Shaping a minibinder against a Shewanella DUF1456 protein

An arginine stands out at this site, carrying its positive charge on a target helix beside greasy methionine and isoleucine side chains. The target is a DUF1456 family protein from an unclassified Shewanella, possibly just one domain of it, and the binder is a 70-residue minibinder. All structures and binding effects here are model predictions, and none should be taken as an experimental finding.

Target sequence: MINNDKFRQIRYIFNYNNTHALKIFKKMGAAMTEAELLAFMKKEEDAGFVLLSDELLCRFLDGIIIEKRGLKEGAELPKPLTELNNNMILRKIKIALQLKDDDILAALKMADFRLSKSELGALFQKPEHKNYRNCGDQILRYTIKGLGLIHREK

Starting binder sequence: MSEAEKEFLRLFEKLQKRERVTKKQQARLYDLYKKAGGDNGENWLIDYLFWNLVMEHPAIEDSEEEEEEQ

Predicted complex (target, then binder):
Amino acid sequence: MINNDKFRQIRYIFNYNNTHALKIFKKMGAAMTEAELLAFMKKEEDAGFVLLSDELLCRFLDGIIIEKRGLKEGAELPKPLTELNNNMILRKIKIALQLKDDDILAALKMADFRLSKSELGALFQKPEHKNYRNCGDQILRYTIKGLGLIHREK
Amino acid sequence: MSEAEKEFLRLFEKLQKRERVTKKQQARLYDLYKKAGGDNGENWLIDYLFWNLVMEHPAIEDSEEEEEEQ
């Protein structure tokens, strides 16, 4: 699963149209045209497809966090990550939606995907920790699906 | 602001300027992160800052000799 697929799925959770997505990118120092945004929305096999970088996806996620949680006057976030894995994508979504681990487990269960609390905890460990696990694309996809069912239906 | 949050931010500012941090330094920051409410969702900024640092500044083994810091 490439970042463009993840970007589309994340936009779906938050129900963000093109105008809103462009506003987030502009606020996060990555102003772009609607045509450039639409290139990221293309399928990989389509003409005019442009691969979405880890940095741009990180800027988008950080922009969502600021919008949803607020940032104190005068405060700044550090530079966006230049490399972004699924573990950090999941954590940024967790922060943006103010989720607890049990909310993520409930979302996975709603999407018919079983994960234990300890297995989820391993995804949130430090990369150097002996119990650290890489978050696979499948876990991320089912989490996003479950969150979409919860947040879009109500 | 709690004393743990103030201590976290002070240590964070020092460590984020480094290319790498030691495992001991990271563990100290992690303890402050927990005390400041980062791990339970009470303080989203502390949660964000800690994990951003972990990803950008890979931990190295503590030296048998105290090479970098006090």
């Amino acid at each position: 699963m490439i970042n463009n697929d993840k970007f589309r799925q994340i936009r779906y959770i938050f129900n963000y149209n093109n105008t809103h997505a462009l506003k987030i990118f502009k606020k996060m120092g990555a102003a772009m045209t609607e045509a450039e945004l639409l290139a990221f929305m293309k399928k990989e096999e389509d003409a005019g497809f442009v691969l979405l970088s880890d940095e741009l996806l990180c800027r988008f996620l950080d922009g969502i966090i600021i919008e949803k949680r607020g940032l104190k006057e005068g405060a700044e976030l550090p530079k966006p990550l230049t490399e972004l894995n699924n573990n950090m994508i999941l954590r940024k979504i967790k922060i943006a939606l103010q989720l607890k681990d049990d909310d993520i487990l409930a979302a996975l269960k709603m999407a018919d995907f079983r994960l234990s609390k300890s297995e989820l905890g391993a995804l949130f460990q430090k990369p150097e920790h002996k119990n650290y696990r890489n978050c696979g694309d499948q876990i991320l996809r089912y989490t996003i699906k479950g969150l979409g069912l919860i947040h879009r239906e109500k | 602001m709690s004393e743990a949050e103030k201590e976290f931010l002070r240590l964070f500012e020092k460590l984020q300027k480094r290319e790498r941090v030691t495992k001991k330094q990271q563990a100290r920051l992690y303890d402050l992160y927990k005390k400041a409410g980062g791990d339970n969702g009470e303080n989203w900024l502390i949660d964000y800052l800690f994990w951003n640092l972990v990803m950008e500044h890979p931990a190295i083994e503590d030296s048998e000799e105290e090479e970098e810091e006090q």

That arginine, the target's Arg91, forms a salt bridge with Asp47 on the binder's third helix. Along the same binder helix, Trp44 and Tyr48 lie against the target's Ile65, Trp51 and Met55 against its Met88, and Leu49 and Asn52 against Pro78 in a target loop. Each mutant is compared with the reference, the best design up to that point, beginning with the starting binder.

Quick sanity check on phenylalanine in place of the binder's Tyr48: gain, loss, or wash? A large predicted gain. Tyrosine hydrogen-bonds to the target's Asp62 and rests against Ile65, Leu77 and Pro78. Phenylalanine gives up that bond and Leu77 but reaches Ile66, while the binder's Gln16 picks up a hydrogen bond to the target's Glu76. The hydroxyl may cost more to bury among these greasy residues than its bond repays. This mutant becomes the reference.

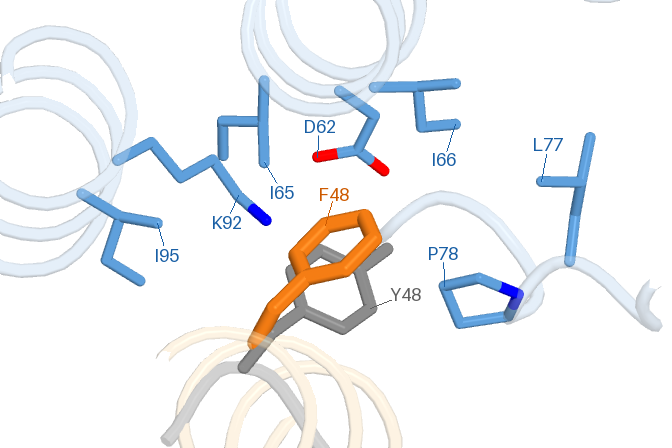
Phenylalanine (orange) in place of the binder's Tyr48 (gray), with target residues including Asp62, Ile65, Ile66 and Pro78 in blue. Here and below, any dashes link polar atoms that lie close in one sampled model; the text goes by what most predictions agree on, which may be fewer bonds.

Does glutamine in place of the binder's Trp44 make the association less stable? Yes, the model makes it far less stable. In the reference, tryptophan spreads across the target's Ile65, Arg69, Gly70 and Ile95. With glutamine there is no reliable binding arrangement, perhaps because a slim polar chain cannot cover that surface.

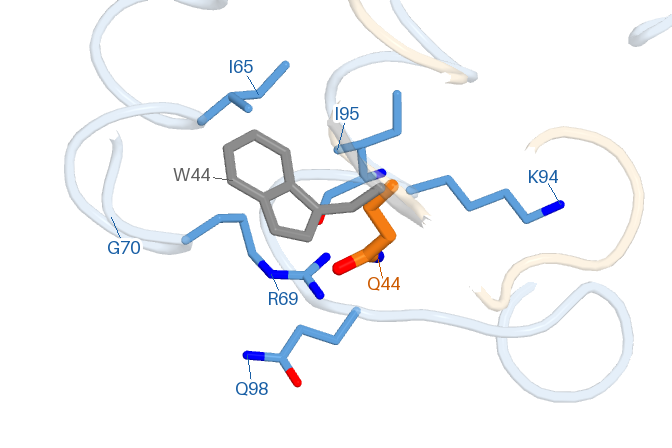
Glutamine in place of Trp44, overlaid on the reference pose, near the target's Ile65, Arg69, Gly70 and Ile95.

Suppose asparagine stood in place of Trp44. Would the binder be a poorer one? Yes, a much poorer one is predicted. The model cannot settle on a complex. Asparagine is shorter than glutamine and just as polar, so it probably leaves the target's Ile65 and Ile95 uncovered.

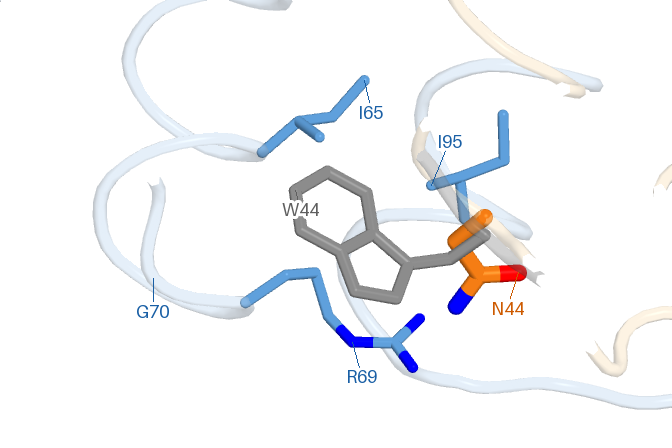
Asparagine in place of Trp44, overlaid on the reference pose, near the target's Ile65, Arg69 and Ile95.

Is the binder improved by valine in place of Trp44? It appears not; predicted binding worsens sharply. Valine is hydrophobic, yet it too yields no trustworthy placement. Greasiness alone seems insufficient without the indole's reach from the target's Ile95 to Arg69.

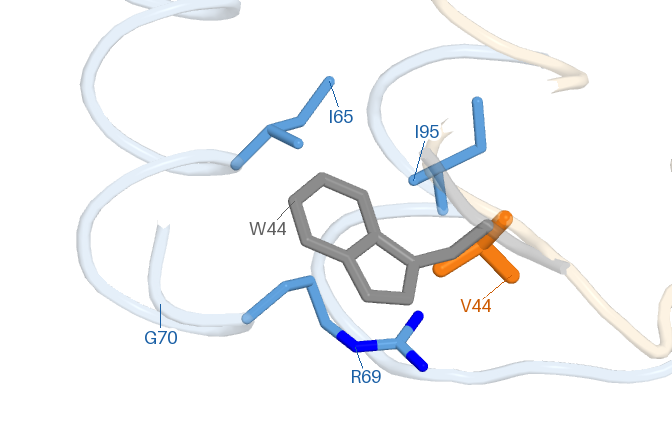
Valine in place of Trp44, overlaid on the reference pose, near the target's Ile65, Arg69 and Ile95.

Is binding gained or reduced with phenylalanine in place of the binder's Met55? Neither; the prediction is about the same. Methionine touches the target's Leu81, Met88 and Pro127. The ring keeps Leu81 and Met88 and trades Pro127 for Glu83, Leu84 and Asn85, while the binder's Gln16 loses hydrogen bonds to the target's loop. Either bulky nonpolar side chain seems to serve, and the reference keeps methionine.

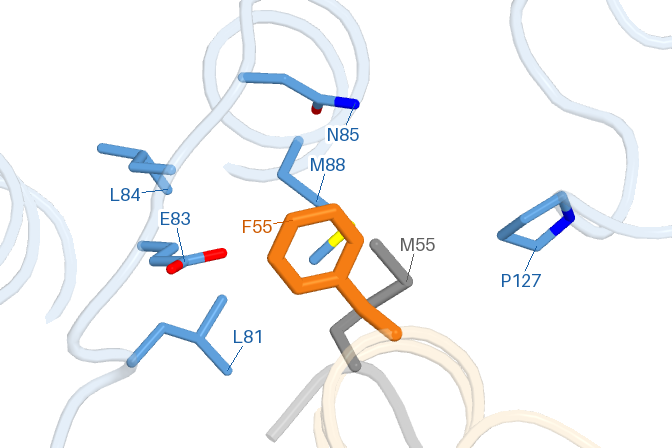
Phenylalanine in place of Met55, with the target's Leu81, Leu84, Asn85, Met88 and Pro127.

A quick check on methionine in place of the binder's Asp47: gain, loss, or wash? A large computed loss. Aspartate pairs with the target's Arg91 and touches Ile95, whereas the mutant has no dependable docking position. Methionine might suit the isoleucine, but it offers the arginine no countercharge, which is the likely trouble.

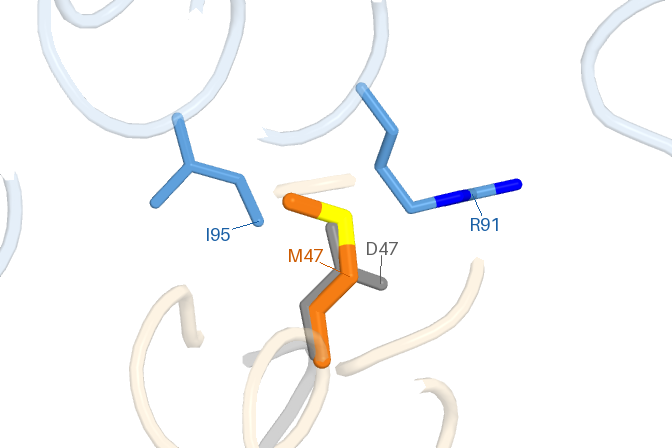
Methionine in place of Asp47, overlaid on the reference pose, beside the target's Arg91 and Ile95.

Does aspartate in place of the binder's Trp44 destabilize the association? Yes, the modelled association becomes far less stable. One might expect an acid to pair with the target's Arg69, but no convincing complex emerges. As with glutamine, asparagine and valine, the missing broad ring is the simplest explanation, and tryptophan stays.

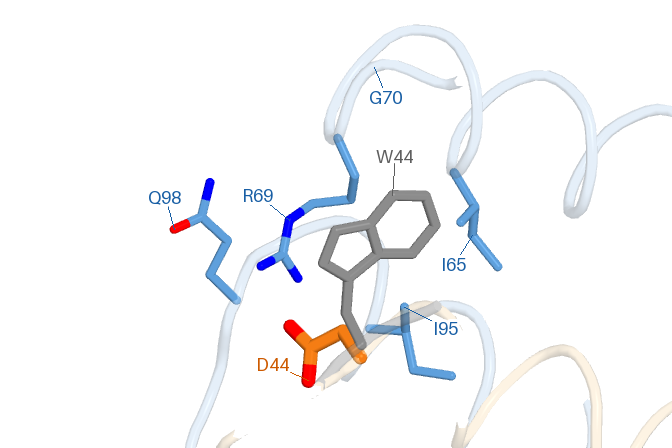
Aspartate in place of Trp44, overlaid on the reference pose, near the target's Ile65, Arg69 and Ile95.

Suppose serine were present in place of the binder's Met55. Would it bind more poorly? Yes, far more poorly by prediction. The model is no longer sure where the binder sits. Since phenylalanine is tolerated here, small polar serine probably lacks the nonpolar bulk to cover the target's Leu81 and Met88.

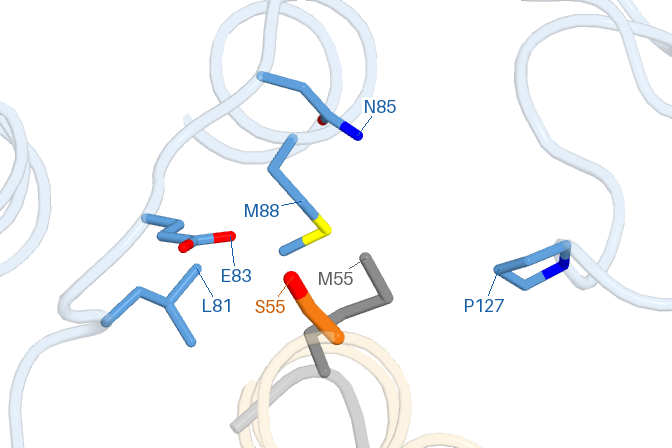
Serine in place of Met55, with the target's Leu81, Met88 and Pro127.

Is the binder improved by glutamate in place of its Asp47? It appears so; predicted binding is better. Glutamate keeps the salt bridge to the target's Arg91 and the contact with Ile95, and adds a salt bridge to Lys94. One extra methylene seems to bring the charge within reach of both basic residues. This mutant becomes the reference.

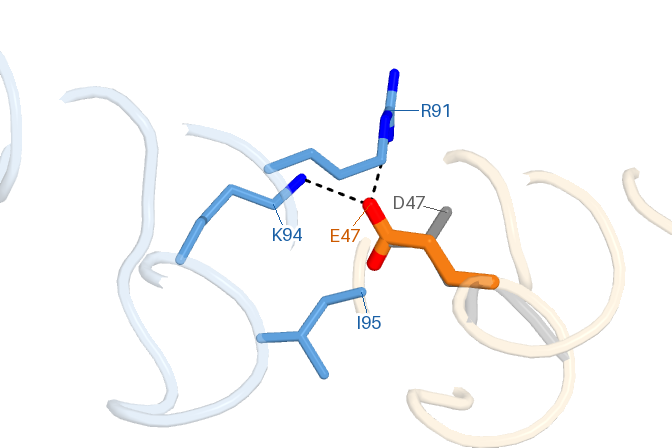
Glutamate in place of Asp47, with the target's Arg91, Lys94 and Ile95.

Is binding gained or reduced with glutamate in place of the binder's Asn52? Greatly reduced, the model predicts. Asparagine touches the target's Pro78 and hydrogen-bonds to Asp62, Lys92 and the backbone of Lys79. Glutamate exchanges these for a salt bridge with Lys92 and contact with Leu81, and brings its charge close to the like-charged Asp62. Repulsion and the lost hold on the loop may together outweigh the new bridge.

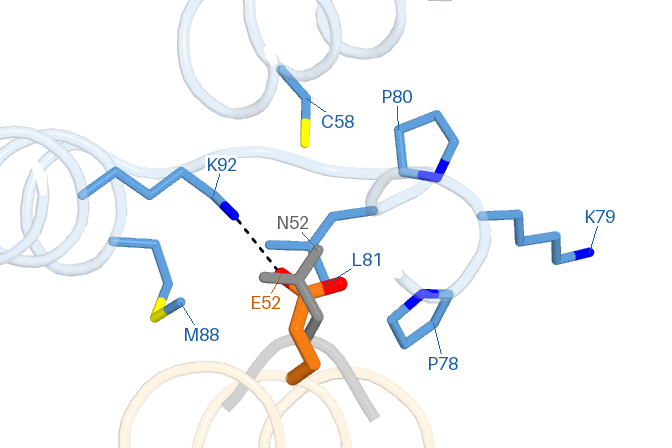
Glutamate in place of Asn52, with the target's Pro78, Lys79, Leu81 and Lys92.

Quick sanity check on glutamate in place of the binder's Phe48: gain, loss, or wash? A predicted wash. The ring's contact with the target's Ile65 goes and Pro78 stays, while the acid bridges to Lys92 despite sitting near Asp62. Elsewhere the binder's Glu47 loses the target's Lys94, and its Gln26 and Gly41 backbone gain hydrogen bonds to the target's Glu128 and Arg69. These changes may cancel, so proximity to Asp62 does not always bring a net penalty. The reference keeps phenylalanine.

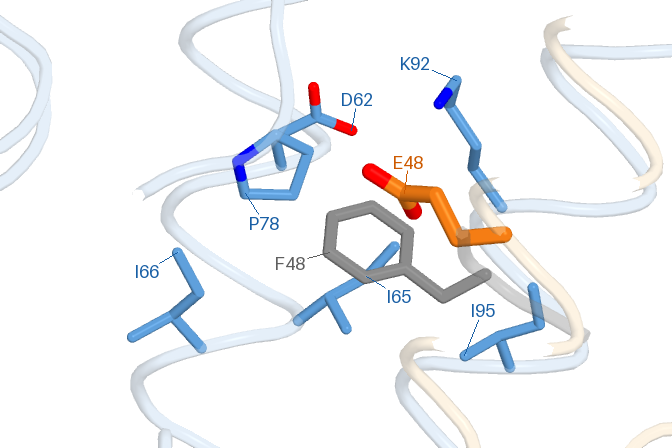
Glutamate in place of Phe48, with the target's Asp62, Ile65, Pro78 and Lys92.

Does tyrosine in place of the binder's Asn52 make the association less stable? No, the computed association becomes more stable. Tyrosine gives up the hydrogen bonds to the target's Asp62 and Lys92, but keeps Pro78 and the bond to the Lys79 backbone, and adds Leu81. The binder's Trp44 and Phe48 also gain contact with the target's Leu77. A ring that both covers the loop and bonds to it seems a good match, and this mutant becomes the reference.

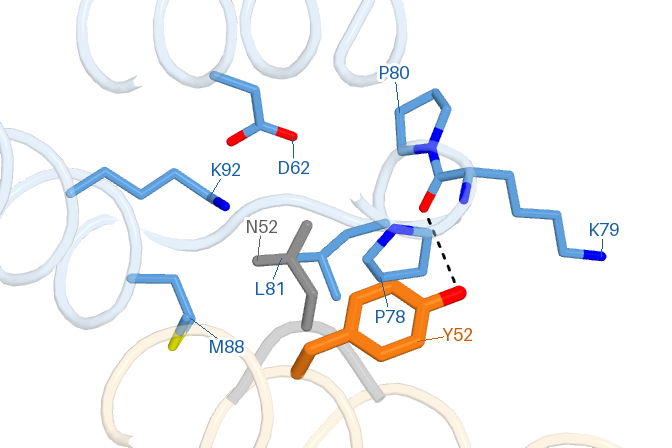
Tyrosine in place of Asn52, with the target's Pro78, Lys79, Leu81 and Lys92.

Suppose leucine stood in place of the binder's Val54. Would this be a poorer binder? Yes, a far poorer one in the model. Valine lies against the target's Lys126, and with leucine no credible complex is found. The longer side chain may crowd that loop, though there are no mutant contacts to confirm it.

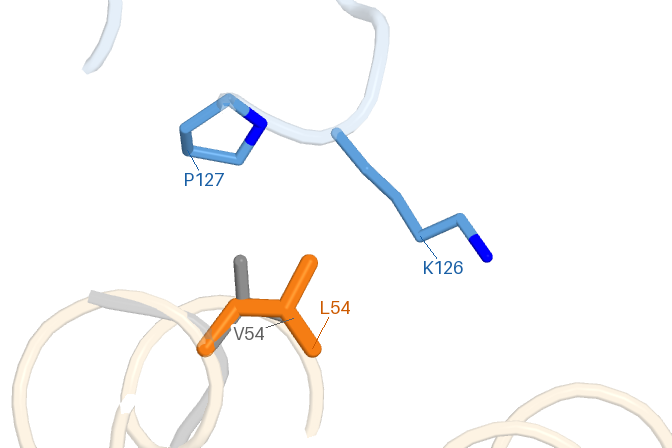
Leucine in place of Val54, beside the target's Lys126 and Pro127.

Is the binder improved by histidine in place of its Gln26? It appears not; predicted binding worsens. From the binder's second helix, glutamine only grazes the target's Lys126 and Glu128, and histidine makes no lasting contact. The binder's Tyr52 also loses its bond to the target's Lys79 backbone, and Phe50 replaces Val54 against the target's Lys126. The effect may therefore be indirect.

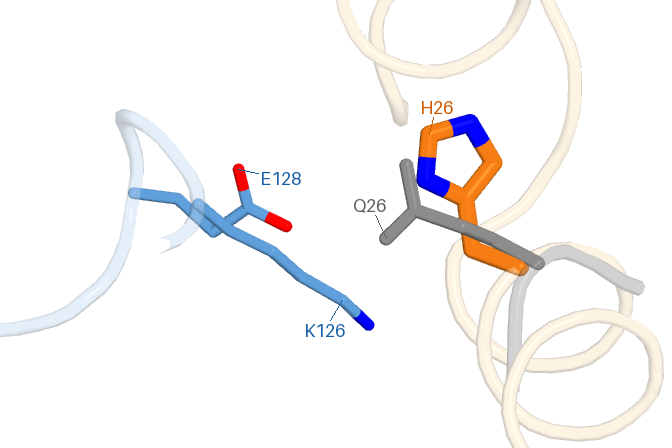
Histidine in place of Gln26, near the target's Lys126 and Glu128.

Is binding gained or reduced with serine in place of the binder's Tyr52? Reduced, according to the prediction. Serine still touches the target's Pro78 but loses Leu81 and the Lys79 backbone bond, and the binder's Trp44 and Phe48 let go of the target's Leu77. The hydroxyl apparently needs a ring to carry it to the loop.

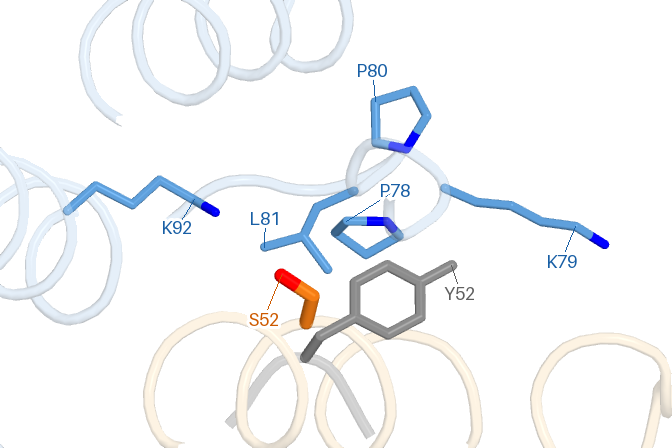
Serine in place of Tyr52, with the target's Pro78, Lys79 and Leu81.

A quick check on methionine in place of the binder's Gln26: gain, loss, or wash? A large modelled loss. Like histidine, methionine fails to keep glutamine's faint touch on the target. The binder's Met55 and Glu56 also lose contact with the target's Pro127 and Thr82, respectively. These small changes do not explain so large a drop.

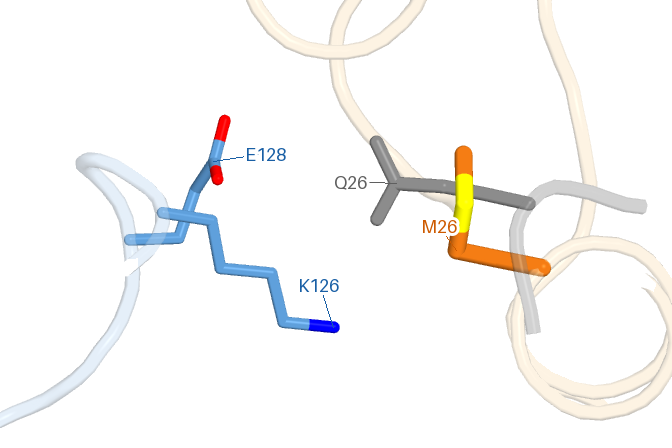
Methionine in place of Gln26, near the target's Lys126 and Glu128.

Does isoleucine in place of the binder's Leu49 make the association less stable? Yes, it is predicted to be less stable. Both isomers touch the target's Pro78, but in the mutant the binder's Tyr52 loses its bond to the target's Lys79 backbone. Branching close to the main chain may shift how the helix meets the loop.

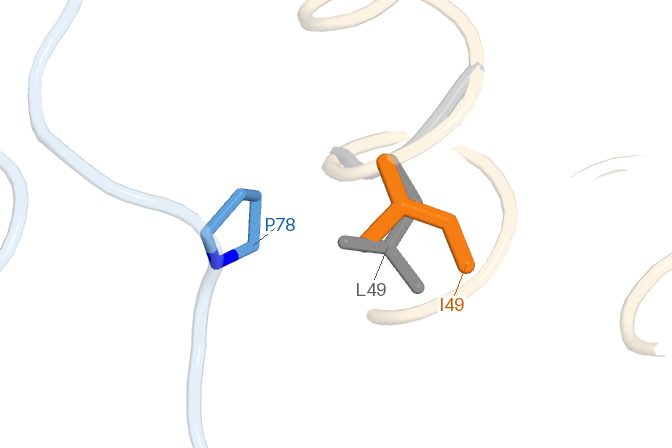
Isoleucine in place of Leu49, beside the target's Pro78.

Suppose lysine were present in place of the binder's Val54. Would the binder be a poorer one? Yes, a much poorer one is expected. Valine's contact with the target's Lys126 gives way to an uncertain placement of the whole binder. Like charges could repel here, but neutral leucine also fares badly, so excess length may be the shared problem.

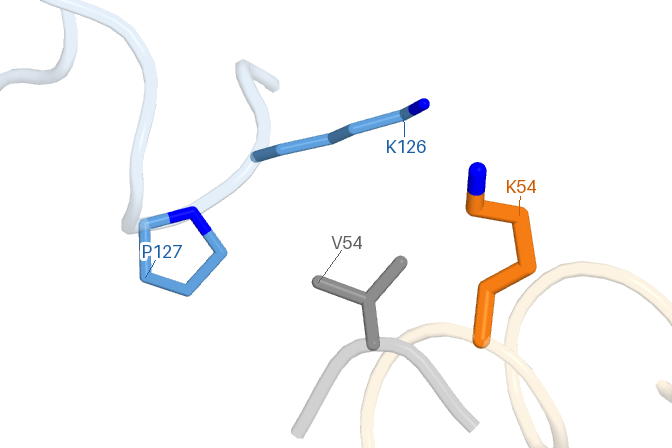
Lysine in place of Val54, beside the target's Lys126 and Pro127.

Is the binder improved by tryptophan in place of its Phe48? It appears not; computed binding worsens greatly. Tryptophan keeps the target's Asp62, Ile65, Leu77 and Pro78 and trades Ile95 for Ile66. Its neighbors suffer, however: Trp44 loses the target's Leu77, and Tyr52 its bond to the Lys79 backbone. The larger ring may push them out of position.

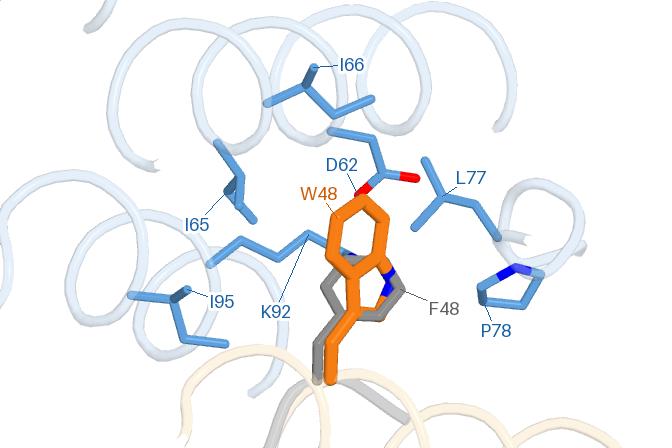
Tryptophan in place of Phe48, with the target's Asp62, Ile65, Ile66, Leu77 and Pro78.

The best design overall carries glutamate in place of Asp47, phenylalanine in place of Tyr48 and tyrosine in place of Asn52. It is predicted to bind far better than the starting binder, and its interface is modelled with confidence.

Final binder sequence: MSEAEKEFLRLFEKLQKRERVTKKQQARLYDLYKKAGGDNGENWLIEFLFWYLVMEHPAIEDSEEEEEEQ

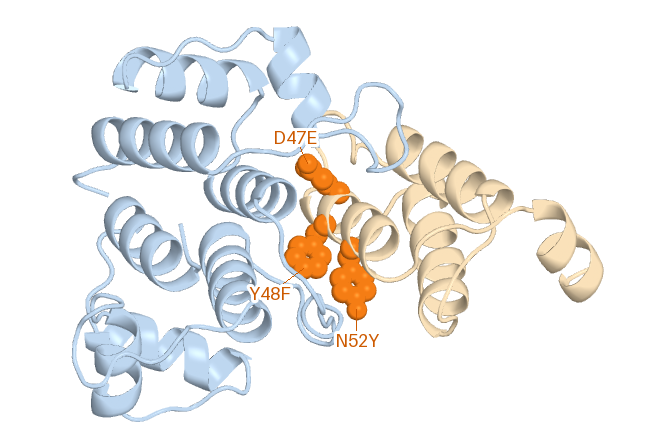
The final complex, with the target pale blue, the binder pale orange and the side chains that differ from the start as orange spheres.

For this target, the predictions favor an interface carried by the binder's third helix. They favor tryptophan at binder position 44 to cover the target's Ile65, Arg69 and Ile95, and an acid at 47, preferably glutamate, to meet Arg91 and Lys94. At 48, phenylalanine does better than the larger tyrosine or tryptophan, and glutamate does about as well where it is tried. Leucine at 49 and tyrosine at 52 suit the target's loop from Pro78 to Leu81. Position 55 calls for nonpolar bulk, methionine or phenylalanine, against the target's Met88. The binder's Trp51 and Glu56 also make contacts, but their importance is untested.

The predictions argue against shrinking the side chains at binder positions 44, 52 or 55, removing the charge at 47, placing an acid at 52, using isoleucine at 49, or lengthening the valine at 54. They also favor keeping glutamine at 26, although it hardly reaches the target.